The starting design is a 74-residue minibinder with three helices, set against a CENP-V/GFA domain-containing protein from Hypocreales fungi.

Target sequence: MSNQGHCNCESIKVELAAELQKDTLSCFCSNCQRAGGLFAPNYVVDEDKAKITDSSGTLKTFTATADSGNKVQRSFCGDCGSPVVTRTPKYPGKAIIKASLFDQIAAPTGEAFTKRRPEWQKPVDGAQQL

Starting design: SARERLKRYAEFILFMPDPDDKDEEEELESILENLIDQFRRIREEDDEDDEEFEEIYRRLQERLRELRERMAAQ

Structure prediction before any mutation:
Amino acid sequence: MSNQGHCNCESIKVELAAELQKDTLSCFCSNCQRAGGLFAPNYVVDEDKAKITDSSGTLKTFTATADSGNKVQRSFCGDCGSPVVTRTPKYPGKAIIKASLFDQIAAPTGEAFTKRRPEWQKPVDGAQQL
Amino acid sequence: SARERLKRYAEFILFMPDPDDKDEEEELESILENLIDQFRRIREEDDEDDEEFEEIYRRLQERLRELRERMAAQ
Repeated sequence: MSNQGHCNCESIKVELAAELQKDTLSCFCSNCQRAGGLFAPNYVVDEDKAKITDSSGTLKTFTATADSGNKVQRSFCGDCGSPVVTRTPKYPGKAIIKASLFDQIAAPTGEAFTKRRPEWQKPVDGAQQL
Repeated sequence: SARERLKRYAEFILFMPDPDDKDEEEELESILENLIDQFRRIREEDDEDDEEFEEIYRRLQERLRELRERMAAQ
């Protein structure tokens, strides 16, 4: 599988260091569905294992603050809208890289918040369902 | 391996932002309870020395406690 991905307009590129992850994880909570378009597999990686190149300065970040005071940072390409990465400062050192940036995408080994999965969408076989 | 996949899934849940509504809070509580139970079963069946596993387990317990405290304060 390719270790390199890019947004639709190719202004933002992502390289995963060392080896390509062999699995993804999906979330169906309401915010993840809105951010990812119903279904968005993710690579959960150490921050230093991903290199994000924004040569044209198009990356934008939306920051939300929950009632607890915890923040989520959702970065996307401001020119084409492609979601790129999610970070949460409370859990530093990790990045959630959007698998849709890559031409080949590993199958999910887990799906979360599955009560919110549309009833017409089949669970991924073999993936943990919570 | 199943252990490694479980660790990655739990990290994903720990990373997730706080839910926006009570229904999602209750769903997260159930997810955390399920994961803690899975971790506990592995700990009881497997003597493997895995510091990452134990740290994730501790963080899951902390996350559930924090969530329950917030839910109780509402």

The binder's first helix lays aromatic side chains across the target's strands. A loop and the second helix reach the region around the target's Ser30, Phe113 and Arg116, while the third helix makes scattered contacts. All structures and binding outcomes here come from computation rather than measurement.

The first round makes the substitution Y9F in helix 1. The binder's Tyr9 rests against the target's Leu25, Gly110, Glu111, Ala112, Gln128 and Leu130, and hydrogen-bonds to the Glu111 backbone. The change is predicted to strengthen binding, and it becomes the running best. Phe9 keeps the same neighbors without the hydrogen bond. This largely nonpolar patch probably suits a plain ring better than one whose hydroxyl must shed water to fit.

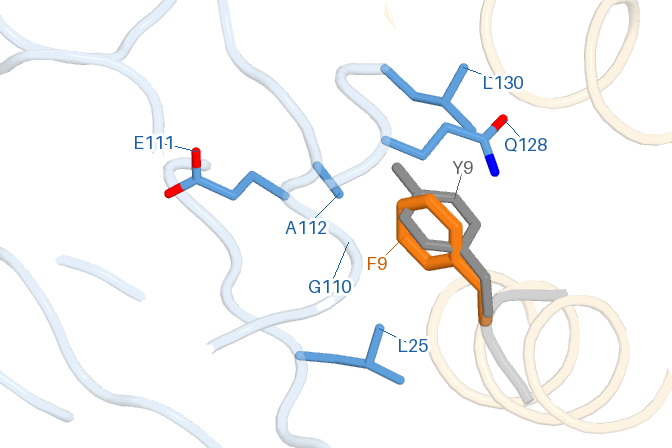
Y9F beside the target's Leu25, Glu111, Ala112 and Leu130, with the old side chain gray, the new one orange and target residues blue. In every panel, a dashed line is a polar contact in that particular model; the text follows the consensus of the predictions, so the two can differ.

M16H alters the binder's loop, where Met16 touches the target's Cys27 and Cys32. Predicted binding stays about the same, so methionine remains. The histidine meets the target's Cys29 and Phe113 instead, apparently an even trade.

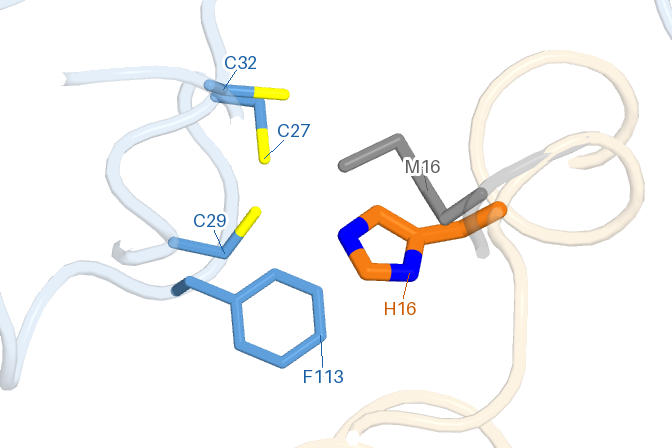
M16H with the target's Cys27, Cys29, Cys32 and Phe113.

In helix 2, L28I replaces a leucine that leans on the target's Phe113. This substitution is expected to reduce affinity and is dropped. Isoleucine still reaches Phe113, so the contacts alone do not explain the loss. Its branch close to the backbone may fit the ring less well or make the helix less stable.

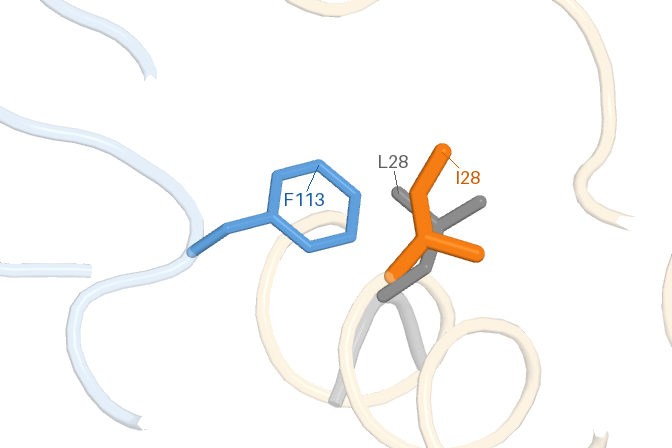
L28I next to the target's Phe113.

F9R puts a charged side chain in place of the ring lying between the target's Leu25, Leu130 and the stretch from Gly110 to Ala112. It comes out behind the running best in the prediction. Arginine touches Leu25 and hydrogen-bonds to Gln128, but loses the rest of the patch. A flexible, charged chain is probably a poor cover for this surface.

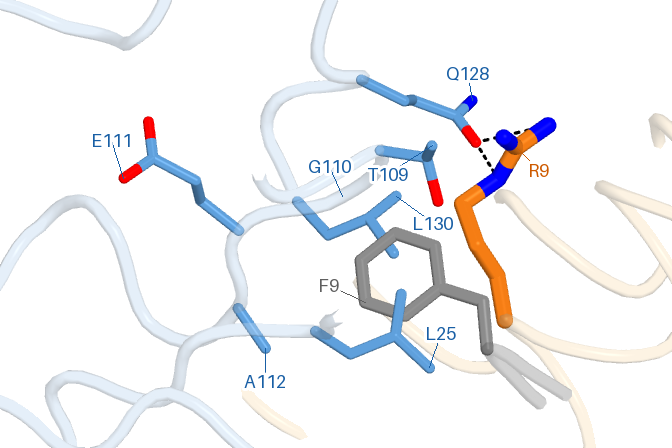
F9R among the target's Leu25, Gly110, Glu111, Ala112, Gln128 and Leu130.

The next round, F9W, exchanges the same Phe9, with the same contacts, for a larger aromatic residue. The substitution is expected to hurt, and phenylalanine stays. Tryptophan hydrogen-bonds to the target's Thr109 but leaves Glu111, Ala112 and Leu130. The binder's Asn34 and Leu35 also lose Leu130, suggesting that the bulkier ring disturbs the packing nearby.

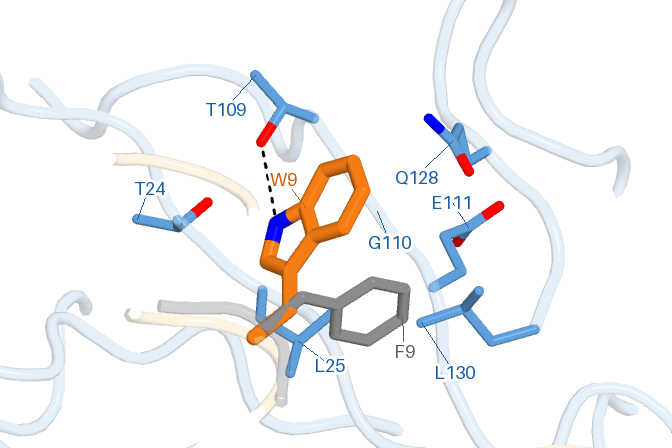
F9W with the target's Leu25, Thr109, Gly110, Gln128 and Leu130.

F15H changes the end of helix 1. There the binder's Phe15 contacts the target's Thr86, Arg87, Thr88, Tyr91, Lys94 and Ile96, and its backbone hydrogen-bonds to Thr88. The substitution is expected to enhance affinity, so it joins Y9F in the running best. His15 retains the Thr88 bond, still touches Lys94 and Ile96, and adds a hydrogen bond to the Tyr91 backbone. A smaller, polar ring plausibly suits this partly polar site.

Other contacts shift too, and may contribute. The binder's Arg8 no longer sits near the like-charged target Lys94, and now pairs with Asp23 and touches Val44. The binder's Glu11 loses its salt bridge to Lys94.

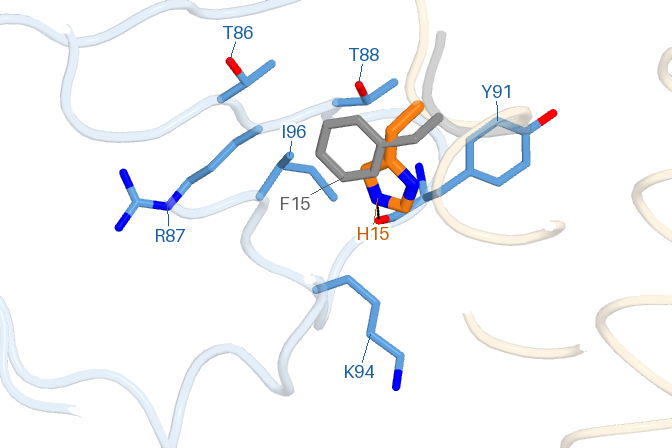
F15H amid the target's Thr86, Arg87, Thr88, Tyr91, Lys94 and Ile96.

M16Y returns to the loop methionine, which in the running best touches only the target's Cys27. Binding is predicted to weaken, and the substitution is set aside. Tyrosine keeps Cys27 and reaches Cys29 and Phe113, but the binder's Arg8, Phe12 and Leu14 each give up some contact. Since histidine was tolerated here, the trouble may be a larger ring nudging helix 1.

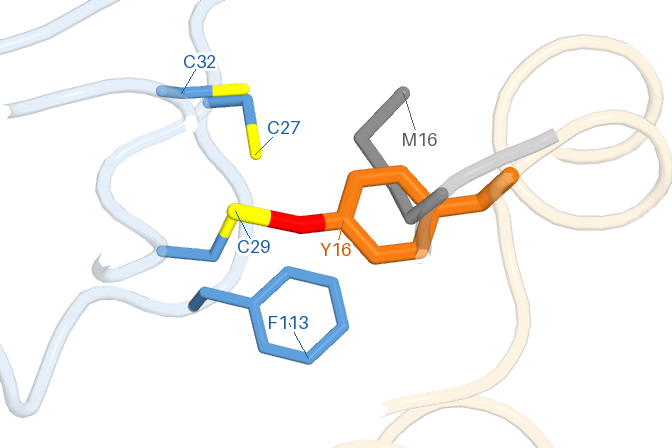
M16Y near the target's Cys27, Cys29, Cys32 and Phe113.

In helix 3, R70V replaces an arginine that forms a salt bridge with the target's Asp67. The prediction hardly moves, and the running best stands. Valine makes no lasting contact with the target, which suggests the bridge is worth little, as is common for charge pairs exposed to water.

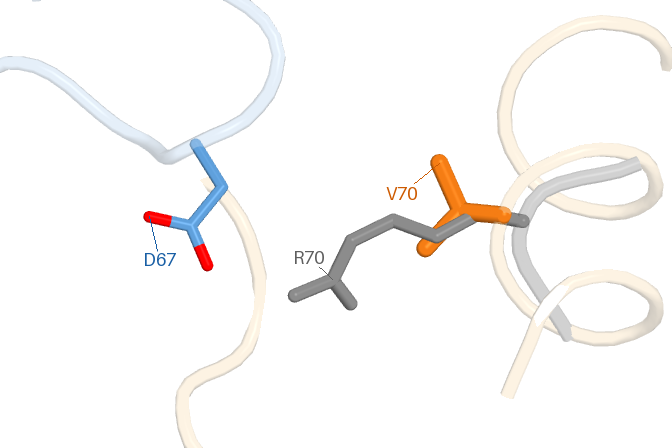
R70V and the target's Asp67.

E11L swaps out a helix 1 glutamate that lies against the target's Lys94. It is expected neither to help nor to hurt, and is not kept. Leucine touches the same lysine, so this contact seems not to need a negative charge.

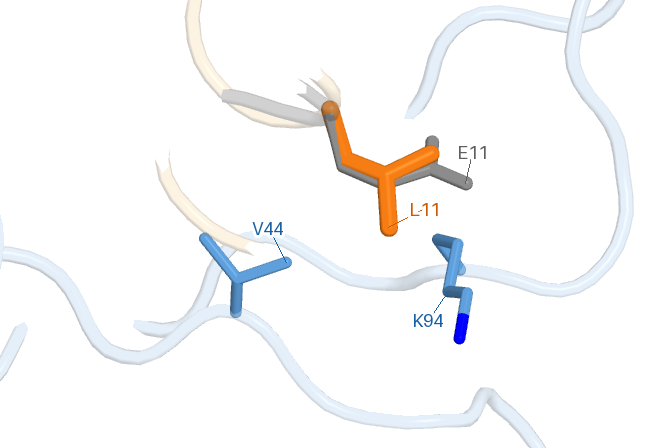
E11L with the target's Val44 and Lys94.

The loop substitution D18I replaces an aspartate in contact with the target's Ala66. Expected affinity is essentially unchanged, and Asp18 stays. Isoleucine merely grazes the target's Ser68, apparently finding no pocket to reward its hydrophobic side chain.

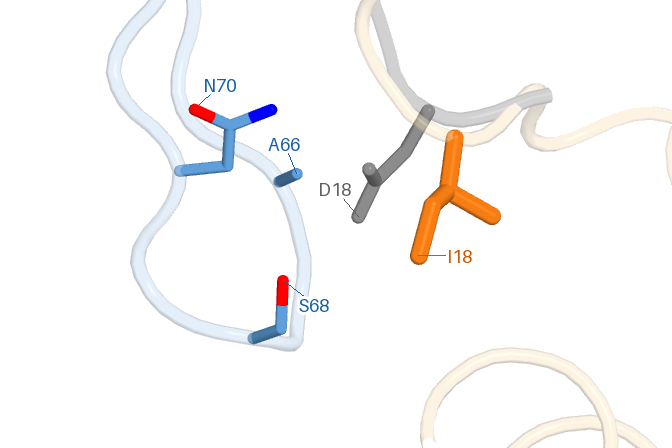
D18I near the target's Ala66, Ser68 and Asn70.

R5A trims a helix 1 arginine that rests on the target's Thr109. The result is level with the running best in the prediction and is not carried forward. Alanine has no persistent target contact, so the touch on Thr109 looks dispensable.

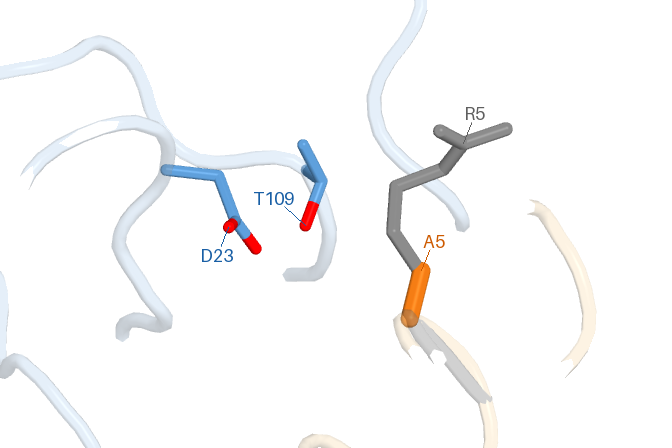
R5A with the target's Asp23 and Thr109.

E24D shortens an acidic side chain in helix 2. The binder's Glu24 touches the target's Cys29, hydrogen-bonds to both the side chain and backbone of Ser30, and forms a salt bridge with Arg116. The substitution is predicted to weaken binding, so glutamate is retained. Aspartate keeps the salt bridge and the bond to the serine side chain, but loses Cys29 and the backbone bond. Charge alone seems insufficient without the reach of glutamate.

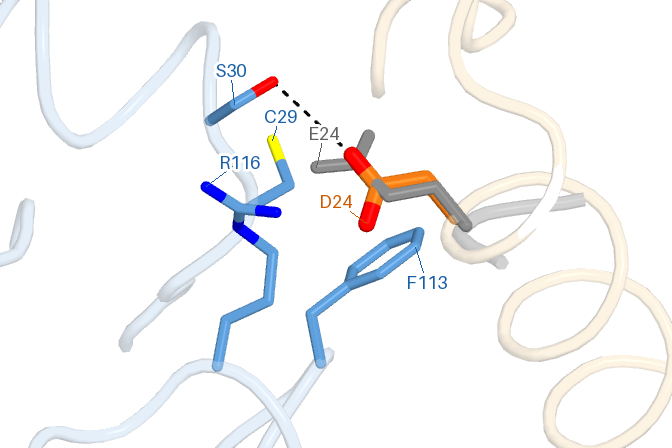
E24D among the target's Cys29, Ser30, Phe113 and Arg116.

E52D makes the same shortening in helix 3, where the binder's Glu52 pairs with the target's Lys94 but also lies near the like-charged Asp46. Predicted binding is much as before, leaving the running best in place. Aspartate holds no steady contact with the target, so the lost attraction and relieved repulsion may roughly cancel.

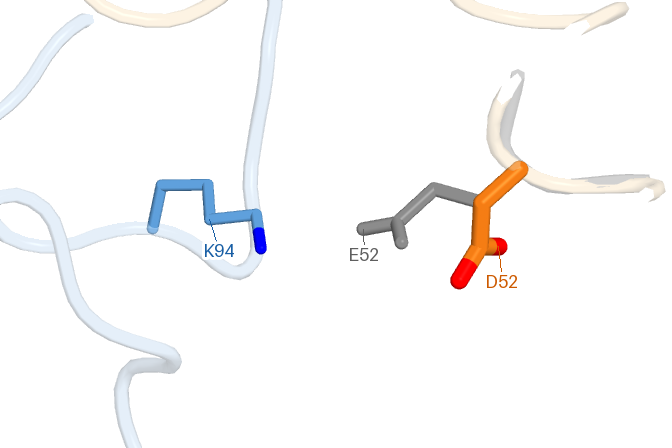
E52D and the target's Lys94.

Q38I replaces a helix 2 glutamine that hydrogen-bonds to the target's Gln128. This comes out behind in the prediction and is discarded. Isoleucine only brushes Gln128, and its side chain cannot hydrogen-bond, so it probably gives up a useful polar contact for almost no packing.

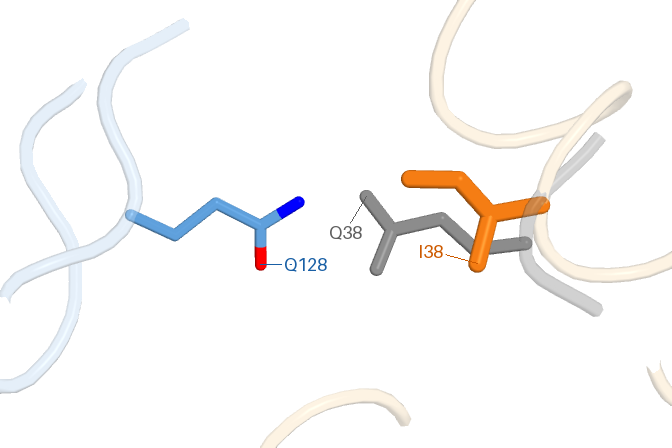
Q38I beside the target's Gln128.

D20K reverses a charge in the loop, where the binder's Asp20 hydrogen-bonds to the target's Ser30 and pairs with Arg34. No real change in affinity is expected, and the substitution is not adopted. Lysine loses both interactions and brings a positive charge near Arg34. The contacts do not explain this tolerance, though the loop may be flexible enough to adjust.

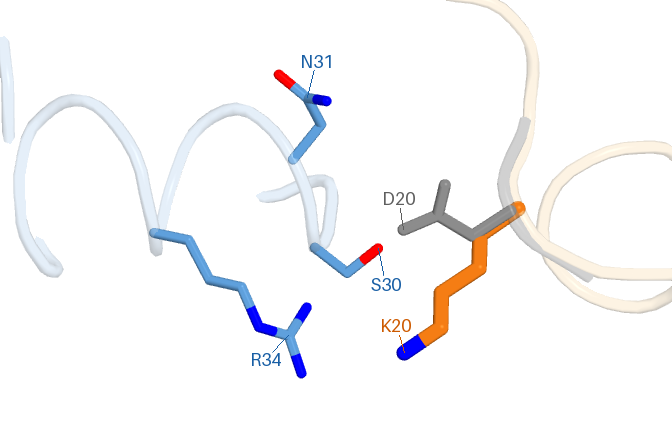
D20K with the target's Ser30, Asn31 and Arg34.

L28V puts a smaller residue in place of the leucine against the target's Phe113. It is expected to hurt, and Leu28 stays. Valine still touches the ring, as isoleucine did. Both branch at the beta carbon, which suggests that leucine's shape or its greater preference for helices matters here.

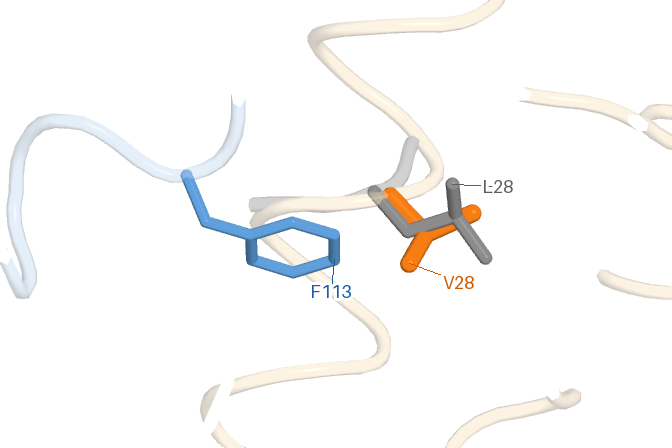
L28V next to the target's Phe113.

The best design overall carries Y9F and F15H, and is predicted to bind more strongly than the start, with a confidently modelled interface.

Final design: SARERLKRFAEFILHMPDPDDKDEEEELESILENLIDQFRRIREEDDEDDEEFEEIYRRLQERLRELRERMAAQ

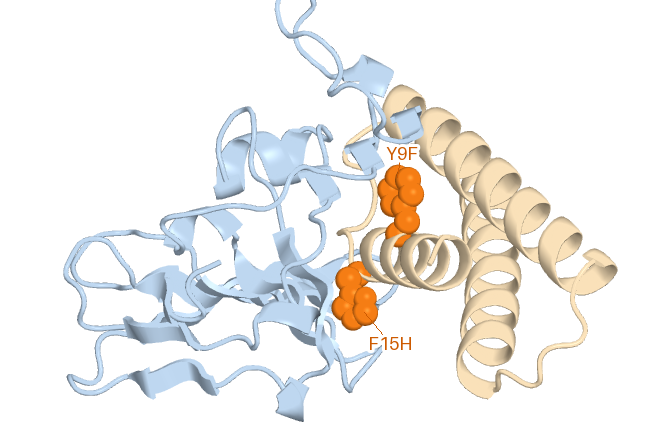
The whole final complex, with the target pale blue, the binder pale orange and the side chains that differ from the start as orange spheres.

Against this target, the predictions favor phenylalanine at binder position 9, covering the patch between the target's Leu25 and Leu130, over tyrosine, tryptophan or arginine. At position 15 they favor histidine, a compact polar ring that can bond to the target's Tyr91 backbone. Helix 2 does best in the predictions with a full-length glutamate at 24 for the target's Ser30 and Arg116, leucine at 28 against Phe113, and a hydrogen-bonding glutamine at 38 for Gln128. The binder's Phe12, Glu27 and Ile31 also sit well within the modelled interface, but their preferences are untested.

Binder positions 5, 11, 18, 20, 52 and 70 each accept the substitution tried without a predicted gain or loss. The predictions argue against large rings at 9 and 16, a shortened acid at 24, and beta-branched residues at 28 and 38.